# Designing a minibinder against a putative pterin-4-alpha-carbinolamine dehydratase

The target is a putative pterin-4-alpha-carbinolamine dehydratase.

Target sequence: MMAEREPTCSDAEVEAALAALPGWYLQDGWIRRVFTTDGWPTTLMLVNAIGYVAEAAYHHPDLSVTWGRVIVKLRTHSAGGLTPKDFELARRLEEVVLWRPAGPGLTGTPNAFVRGGDPR

Starting binder sequence: SGEEEELERREEELEEEMEDLIVMLISKIRLLIRAARRLLEAIKSSKDPKKIEKELESFMIIYKNTVKHIARIVEQIKEVLKKLKEVKKKLQ

Here is the predicted structure of the unmutated complex.
């Protein structure tokens, strides 16, 4: 009959999800994340990393890209709002983008690279 | 000059970062207000102590985490402000 539309998250569900995502915030119906980089080459690498994860998930953000900055914007357009998919992808992006080796083998980049934005 | 132009670009970058942080801060504060209003509505609409207790527990989780996020954002604002003051001083 009519295609089933994924239900949008309630305000309470959005609030709970954002409380668990320190770098993510709600603005104009989108959840957003600002990643700051040490410059254009890292920014382009980050765009490609985000693109890879989004394609693998088959859920795609809008991106705002400037020299040292990527804003990731998520919403489920087909649902007309935020769905669990938006928060699931947000969590995955945090895991991928902010991953750093714990040692002792891999020691990590000496470069400023992508700032973690860890709120603690 | 090349140095002056680079400092101006750095200033613009820092101003952009400051704006982003303030937008984030406002968003986190609004989240707390919405959560508090939901708790208030639960109290007004229900006299069931168990339902009110459940809503309070939910609010306390959101509050605890979001206050941590706000504290970190404020620390980041302080860091950016310090850098911005240094750049502006060099441009004088």
């Amino acid at each position: 009959m009519m295609a089933e539309r994924e239900p949008t998250c309630s305000d309470a569900e959005v609030e709970a999800a954002l409380a668990a995502l320190p770098g993510w915030y709600l603005q104009d119906g989108w959840i957003r994340r600002v990643f700051t980089t040490d410059g254009w080459p890292t920014t382009l690498m980050l765009v490609n990393a985000i693109g890879y994860v989004a394609e693998a998930a088959y859920h795609h953000p809008d991106l705002s890209v400037t020299w040292g900055r990527v804003i990731v914007k998520l919403r489920t357009h087909s649902a007309g709002g935020l769905t669990p998919k938006d928060f699931e992808l947000a969590r995955r992006l945090e895991e991928v983008v902010l991953w750093r080796p714990a040692g002792p083998g891999l020691t990590g980049t000496p470069n400023a690279f992508v700032r973690g934005g860890d709120p603690r | 000059s090349g140095e002056e132009e680079e400092l101006e670009r750095r200033e613009e970058e820092l101003e952009e970062e400051m704006e982003d942080l303030i937008v984030m801060l406002i968003s986190k504060i609004r989240l707390l207000i919405r959560a508090a209003r939901r708790l208030l509505e639960a109290i007004k609409s229900s006299k069931d102590p168990k339902k009110i207790e459940k809503e309070l527990e939910s609010f306390m989780i959101i509050y605890k985490n979001t206050v941590k996020h706000i504290a970190r954002i404020v620390e980041q604002i302080k860091e950016v402000l310090k850098k911005l003051k240094e750049v502006k001083k060099k441009l004088q």

However reasonable they seem, all structures and binding effects described here are computed, not measured.

1. Together, L31A, R34M and R72I are predicted to destabilize the complex relative to the starting design. On the binder's first helix, L31 rests against target E15 and L18, whereas alanine hardly reaches E15. On the second helix, isoleucine loses the contact R72 makes with target P119. The new M34 packs against target E15, but apparently cannot compensate, and the changes are dropped.

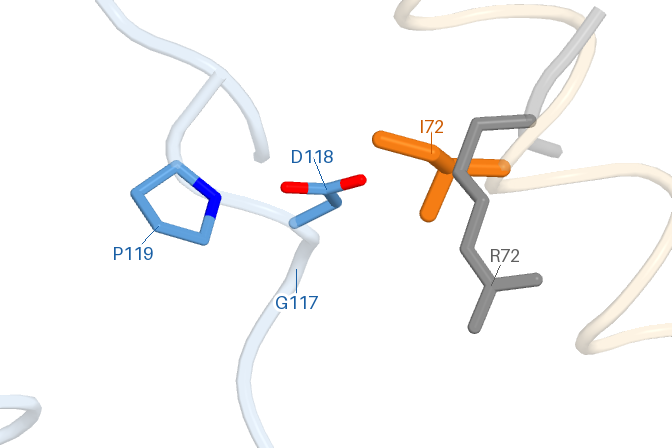
R72I beside target G117, D118 and P119, with the old side chain gray, the new one orange and target residues blue. In every panel, a dashed line is a polar contact in that particular model; a bond that most other predictions lack is treated as absent in the text.

2. S27E leaves predicted stability about the same. Both side chains lie against target Y25. A hydrogen bond to the backbone of target L26 disappears while binder K28 gains one to the backbone of target L21, perhaps an even trade. Serine stays.

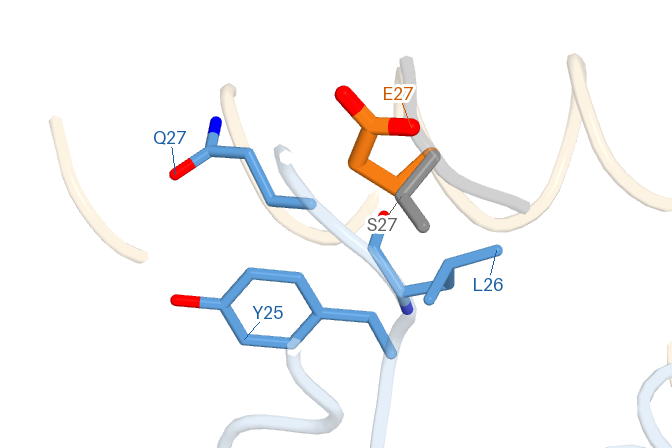
S27E with target Y25, L26 and Q27.

3. The combination of E16F, L31V and R38V is predicted to destabilize the complex greatly and is discarded. No reliable binding pose emerges, so the new contacts are unknown. Valine cannot reproduce the salt bridge from binder R38 to target E15, and may be too short to replace binder L31 against target L18, but the effects cannot be separated.

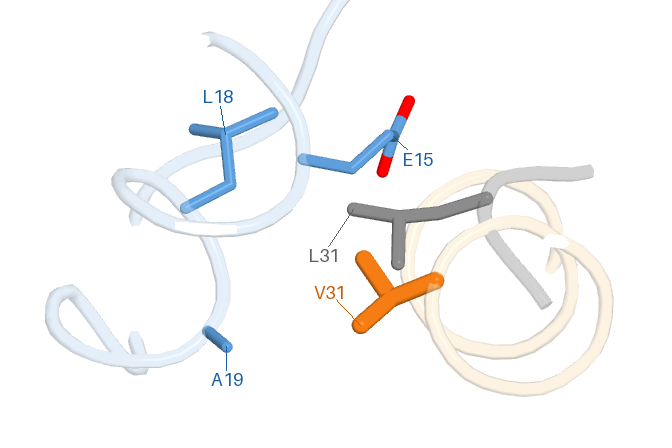
L31V with target E15, L18 and A19.

4. E16D, E17M and R38K are predicted to destabilize the complex severely. The binder cannot be placed with confidence, and the starting design stands. Methionine removes the charge that pairs binder E17 with target R115. Lysine keeps the charge of R38, but may meet target E15 less well than the longer arginine.

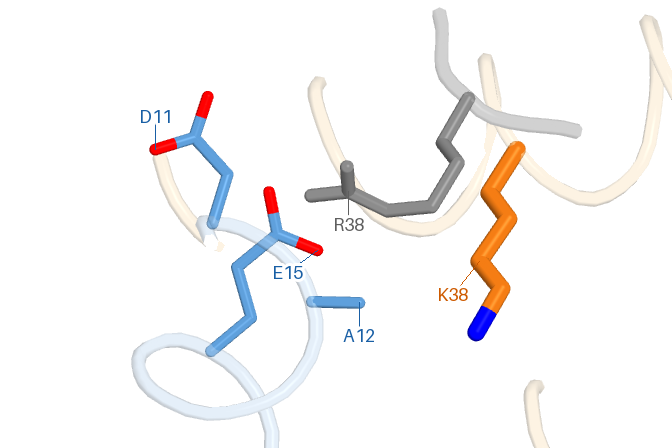
R38K with target D11, A12 and E15.

5. With E13N, the complex is predicted to be about as stable as before. The binder's glutamate has no lasting target contact, and asparagine only grazes target W67, so little seems to be lost or gained here. This step is not carried forward.

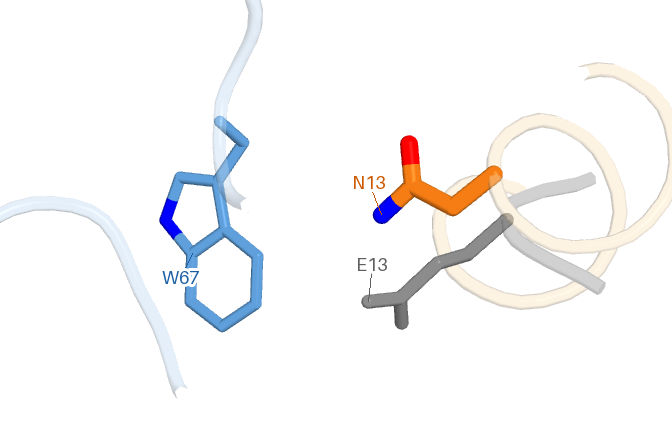
E13N beside target W67.

6. V23I, M24L and H69Q are jointly predicted to stabilize the complex. Isoleucine settles against target Y25, which valine only brushes, and leucine covers target G23 as well as Y25. On the second helix, glutamine keeps histidine's hydrogen bond to the backbone of target A19 and its contact with target P22. Binder K28 gains hydrogen bonds to the backbone of target L18 and L21, although binder S27 loses its bond to target L26. Closer nonpolar packing may seat the helix better, but no single change can take the credit. This becomes the best design so far.

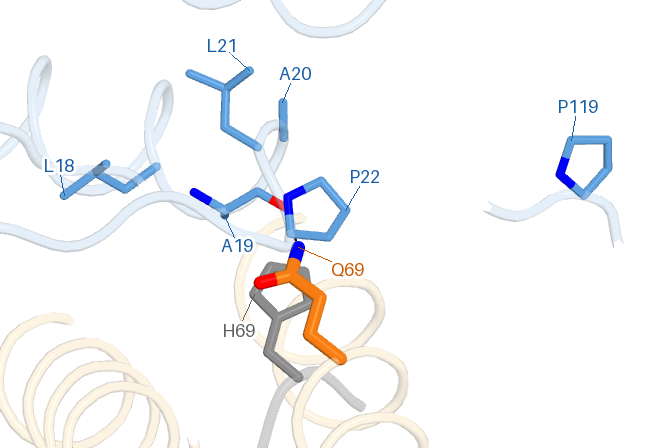
H69Q with target residues L18 through P22 and P119.

7. Applied to that design, E17D, L24V and Q69I are predicted to destabilize the complex strongly. Aspartate still pairs with target R115, and valine still touches target G23 and Y25. Isoleucine, however, has no polar group to hydrogen-bond with the backbone of target A19, and binder E16 loses a salt bridge to target R69. The missing backbone bond is a plausible contributor, as are the shorter side chains at binder positions 17 and 24. None is kept.

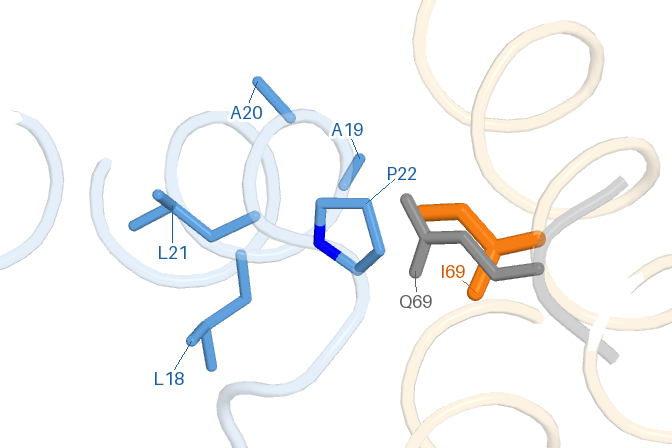
Q69I with target residues L18 through P22.

8. I62Q alone is predicted to destabilize the complex. From the second helix, isoleucine lies across target E15, A16 and A19, while glutamine touches only the alanines. Their methyl groups offer an amide no hydrogen-bonding partner, which probably favors a nonpolar side chain. Isoleucine remains.

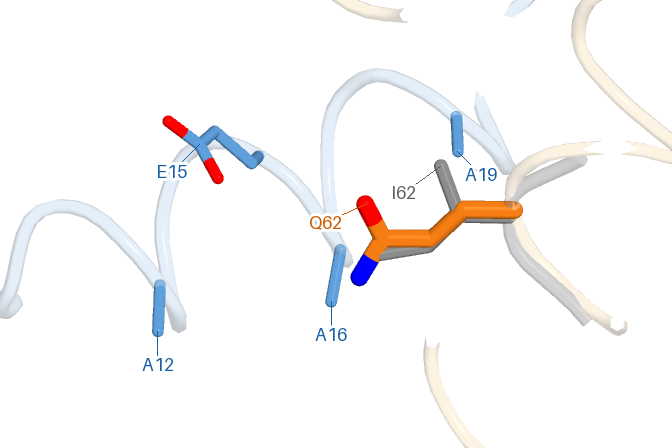
I62Q with target A12, E15, A16 and A19.

9. The next step makes E16W, I23L and L31N, and is predicted to destabilize the complex. Tryptophan gives up the salt bridge to target R69 without finding another partner, and leucine loses isoleucine's hold on target Y25. Asparagine hydrogen-bonds to the backbone of target E15 but no longer packs against target L18. The new polar contact seems not to repay these losses, and the set is rejected.

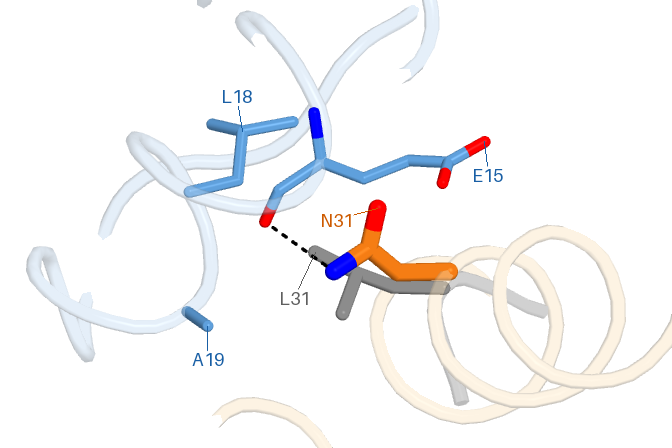
L31N with target E15, L18 and A19.

10. E13N, now made alongside the changes from step 6, is predicted to stabilize the complex. In this background the glutamate already rests on target W67. Asparagine keeps that contact and adds hydrogen bonds to target R115 and the backbone of target G68. Binder E17 also packs against target T36 and R115, while binder E16 lets go of target R69. The contrast with step 5 suggests that the earlier changes bring the amide within reach of its partners. E13N joins the best design so far.

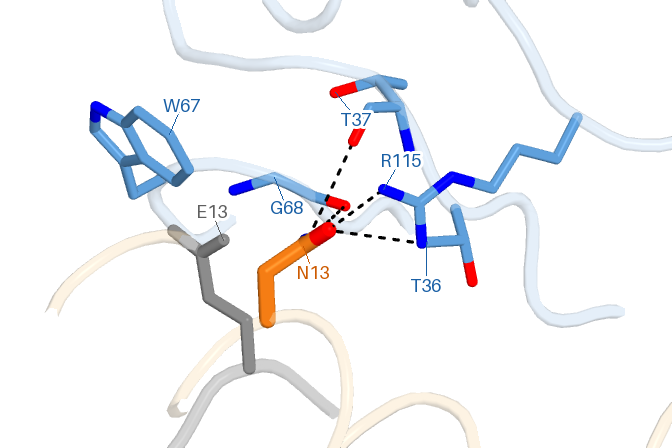
E13N with target T36, T37, W67, G68 and R115.

11. A less stable complex is predicted for D20Y, R34H and R38Y. The tyrosines remove the salt bridges from binder D20 to target R69 and from binder R38 to target E15. New hydrogen bonds form, from Y20 to target R33 and the G23 backbone, and from H34 to target E15. They apparently count for less than the lost charge pairs, and the changes are set aside.

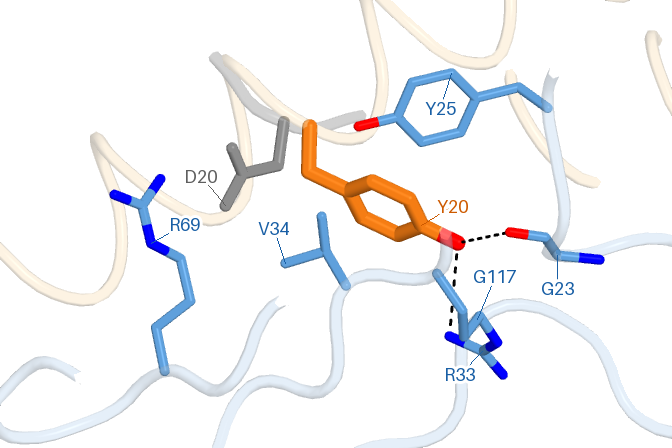
D20Y with target G23, Y25, R33, V34 and R69.

12. R9K, E57K and K83R make little difference to predicted stability and are not adopted. Lysine replaces arginine against target W67, and binder position 57 has no steady target contact either way. The new R83 sits near the like-charged target R115, with no evident net penalty.

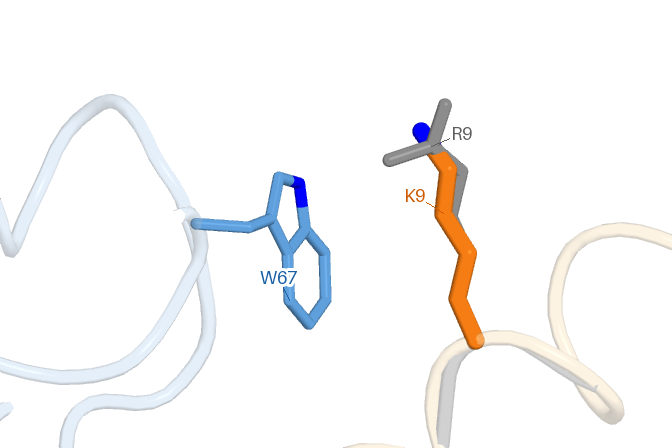
R9K beside target W67.

13. A35S, Y63F and K83R are predicted neither to stabilize nor to destabilize the complex appreciably. Serine hydrogen-bonds to target E15, which alanine scarcely touches, while neither ring at binder position 63 engages the target. Binder R83 again approaches target R115. These effects may be small or may cancel, and the best design so far is unchanged.

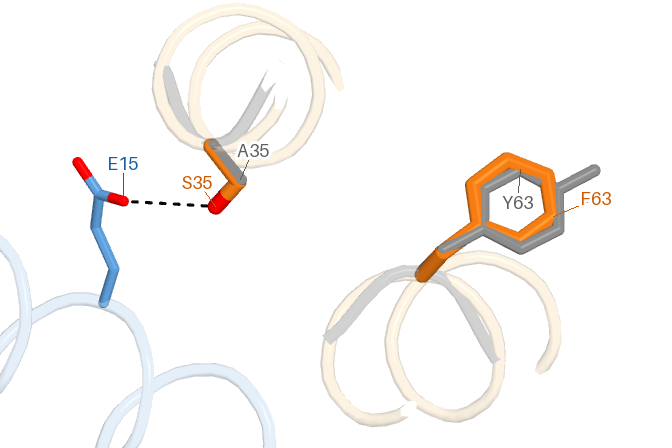
A35S and Y63F, with target E15.

14. On its own, R38W is predicted to destabilize the complex greatly. Tryptophan preserves the packing against target D11 and A12 but cannot form the salt bridge to target E15. Binder I62 and N65 also lose contact with target A16 and A19, respectively. This acidic patch seems to need arginine's charge and reach, and the bulky ring may disturb nearby packing. Arginine is retained.

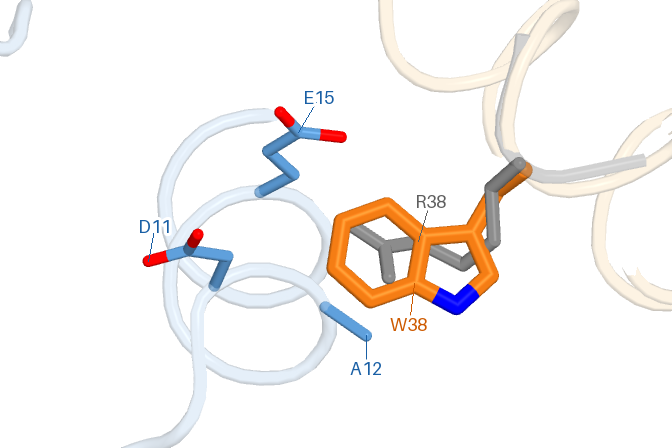
R38W with target D11, A12 and E15.

15. The change L24Y is predicted to destabilize the complex. Tyrosine keeps leucine's contacts with target G23 and Y25 and adds a hydrogen bond to the G23 backbone. Farther along the helix, however, binder N13 loses its contacts with target W67, G68 and R115. The larger side chain may shift the helix, so that a local gain costs more elsewhere. Leucine stays.

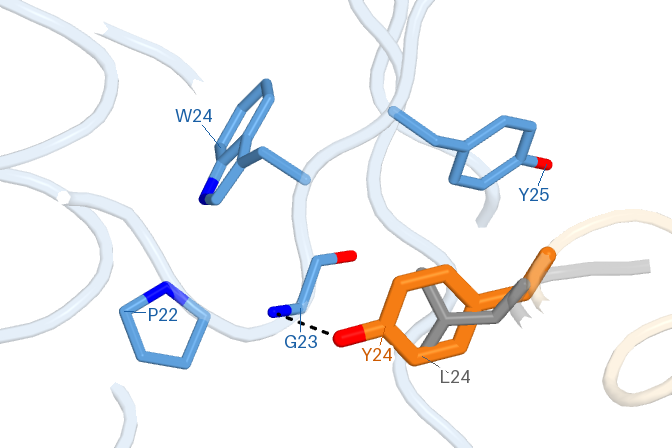
L24Y with target P22, G23, W24 and Y25.

16. G2P has essentially no effect on the predicted stability of the complex. At the binder's N-terminal tip, neither glycine nor proline makes lasting contact with the target, and the change is left out.

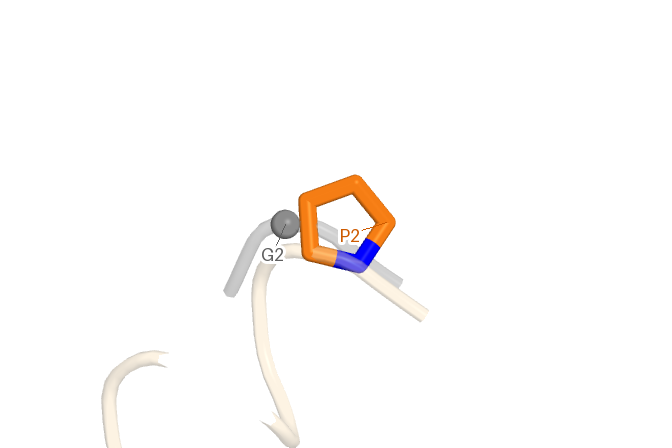
G2P, with no target residue close enough to be drawn.

The best design overall comes from step 10 and carries E13N, V23I, M24L and H69Q. Its complex is predicted to be far more stable than the starting one, and its interface is modelled with confidence.

Final binder sequence: SGEEEELERREENLEEEMEDLIILLISKIRLLIRAARRLLEAIKSSKDPKKIEKELESFMIIYKNTVKQIARIVEQIKEVLKKLKEVKKKLQ

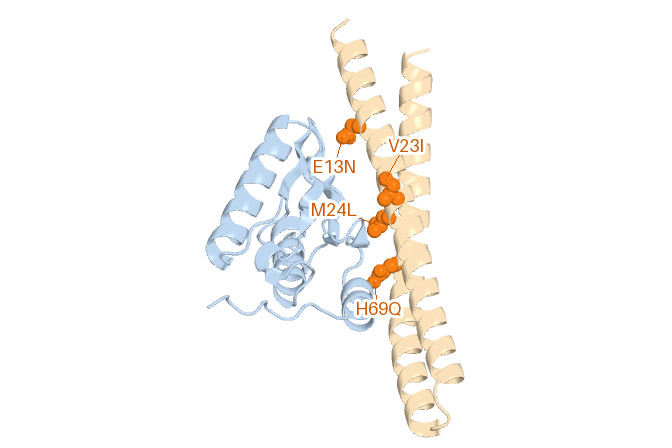
The whole final complex, with the target pale blue, the binder pale orange and the side chains that differ from the start as orange spheres.

The predictions favor a binder whose first helix places compact nonpolar side chains between polar anchors. In the middle, binder I23, L24 and S27 gather around target Y25, L31 meets target L18, and K28 donates hydrogen bonds to the target backbone at L18, L21 and W24. Toward one end, binder R38 pairs with target E15. Toward the other, the acidic binder residues E17 and D20 pair with target R115 and R69, while the amide of binder N13 bonds to target G68 and R115. On the second helix, the predictions favor nonpolar I62 over target A16 and A19, and a side chain at position 69 that can hydrogen-bond to the target A19 backbone.

Single changes argue against tryptophan at binder position 38, glutamine at 62 and tyrosine at 24. Combined changes suggest, less directly, avoiding small or polar replacements for binder L31 and the loss of charge at binder positions 17 and 20. An added hydrogen bond is not enough to improve predicted binding when these packing contacts and polar anchors are given up for it.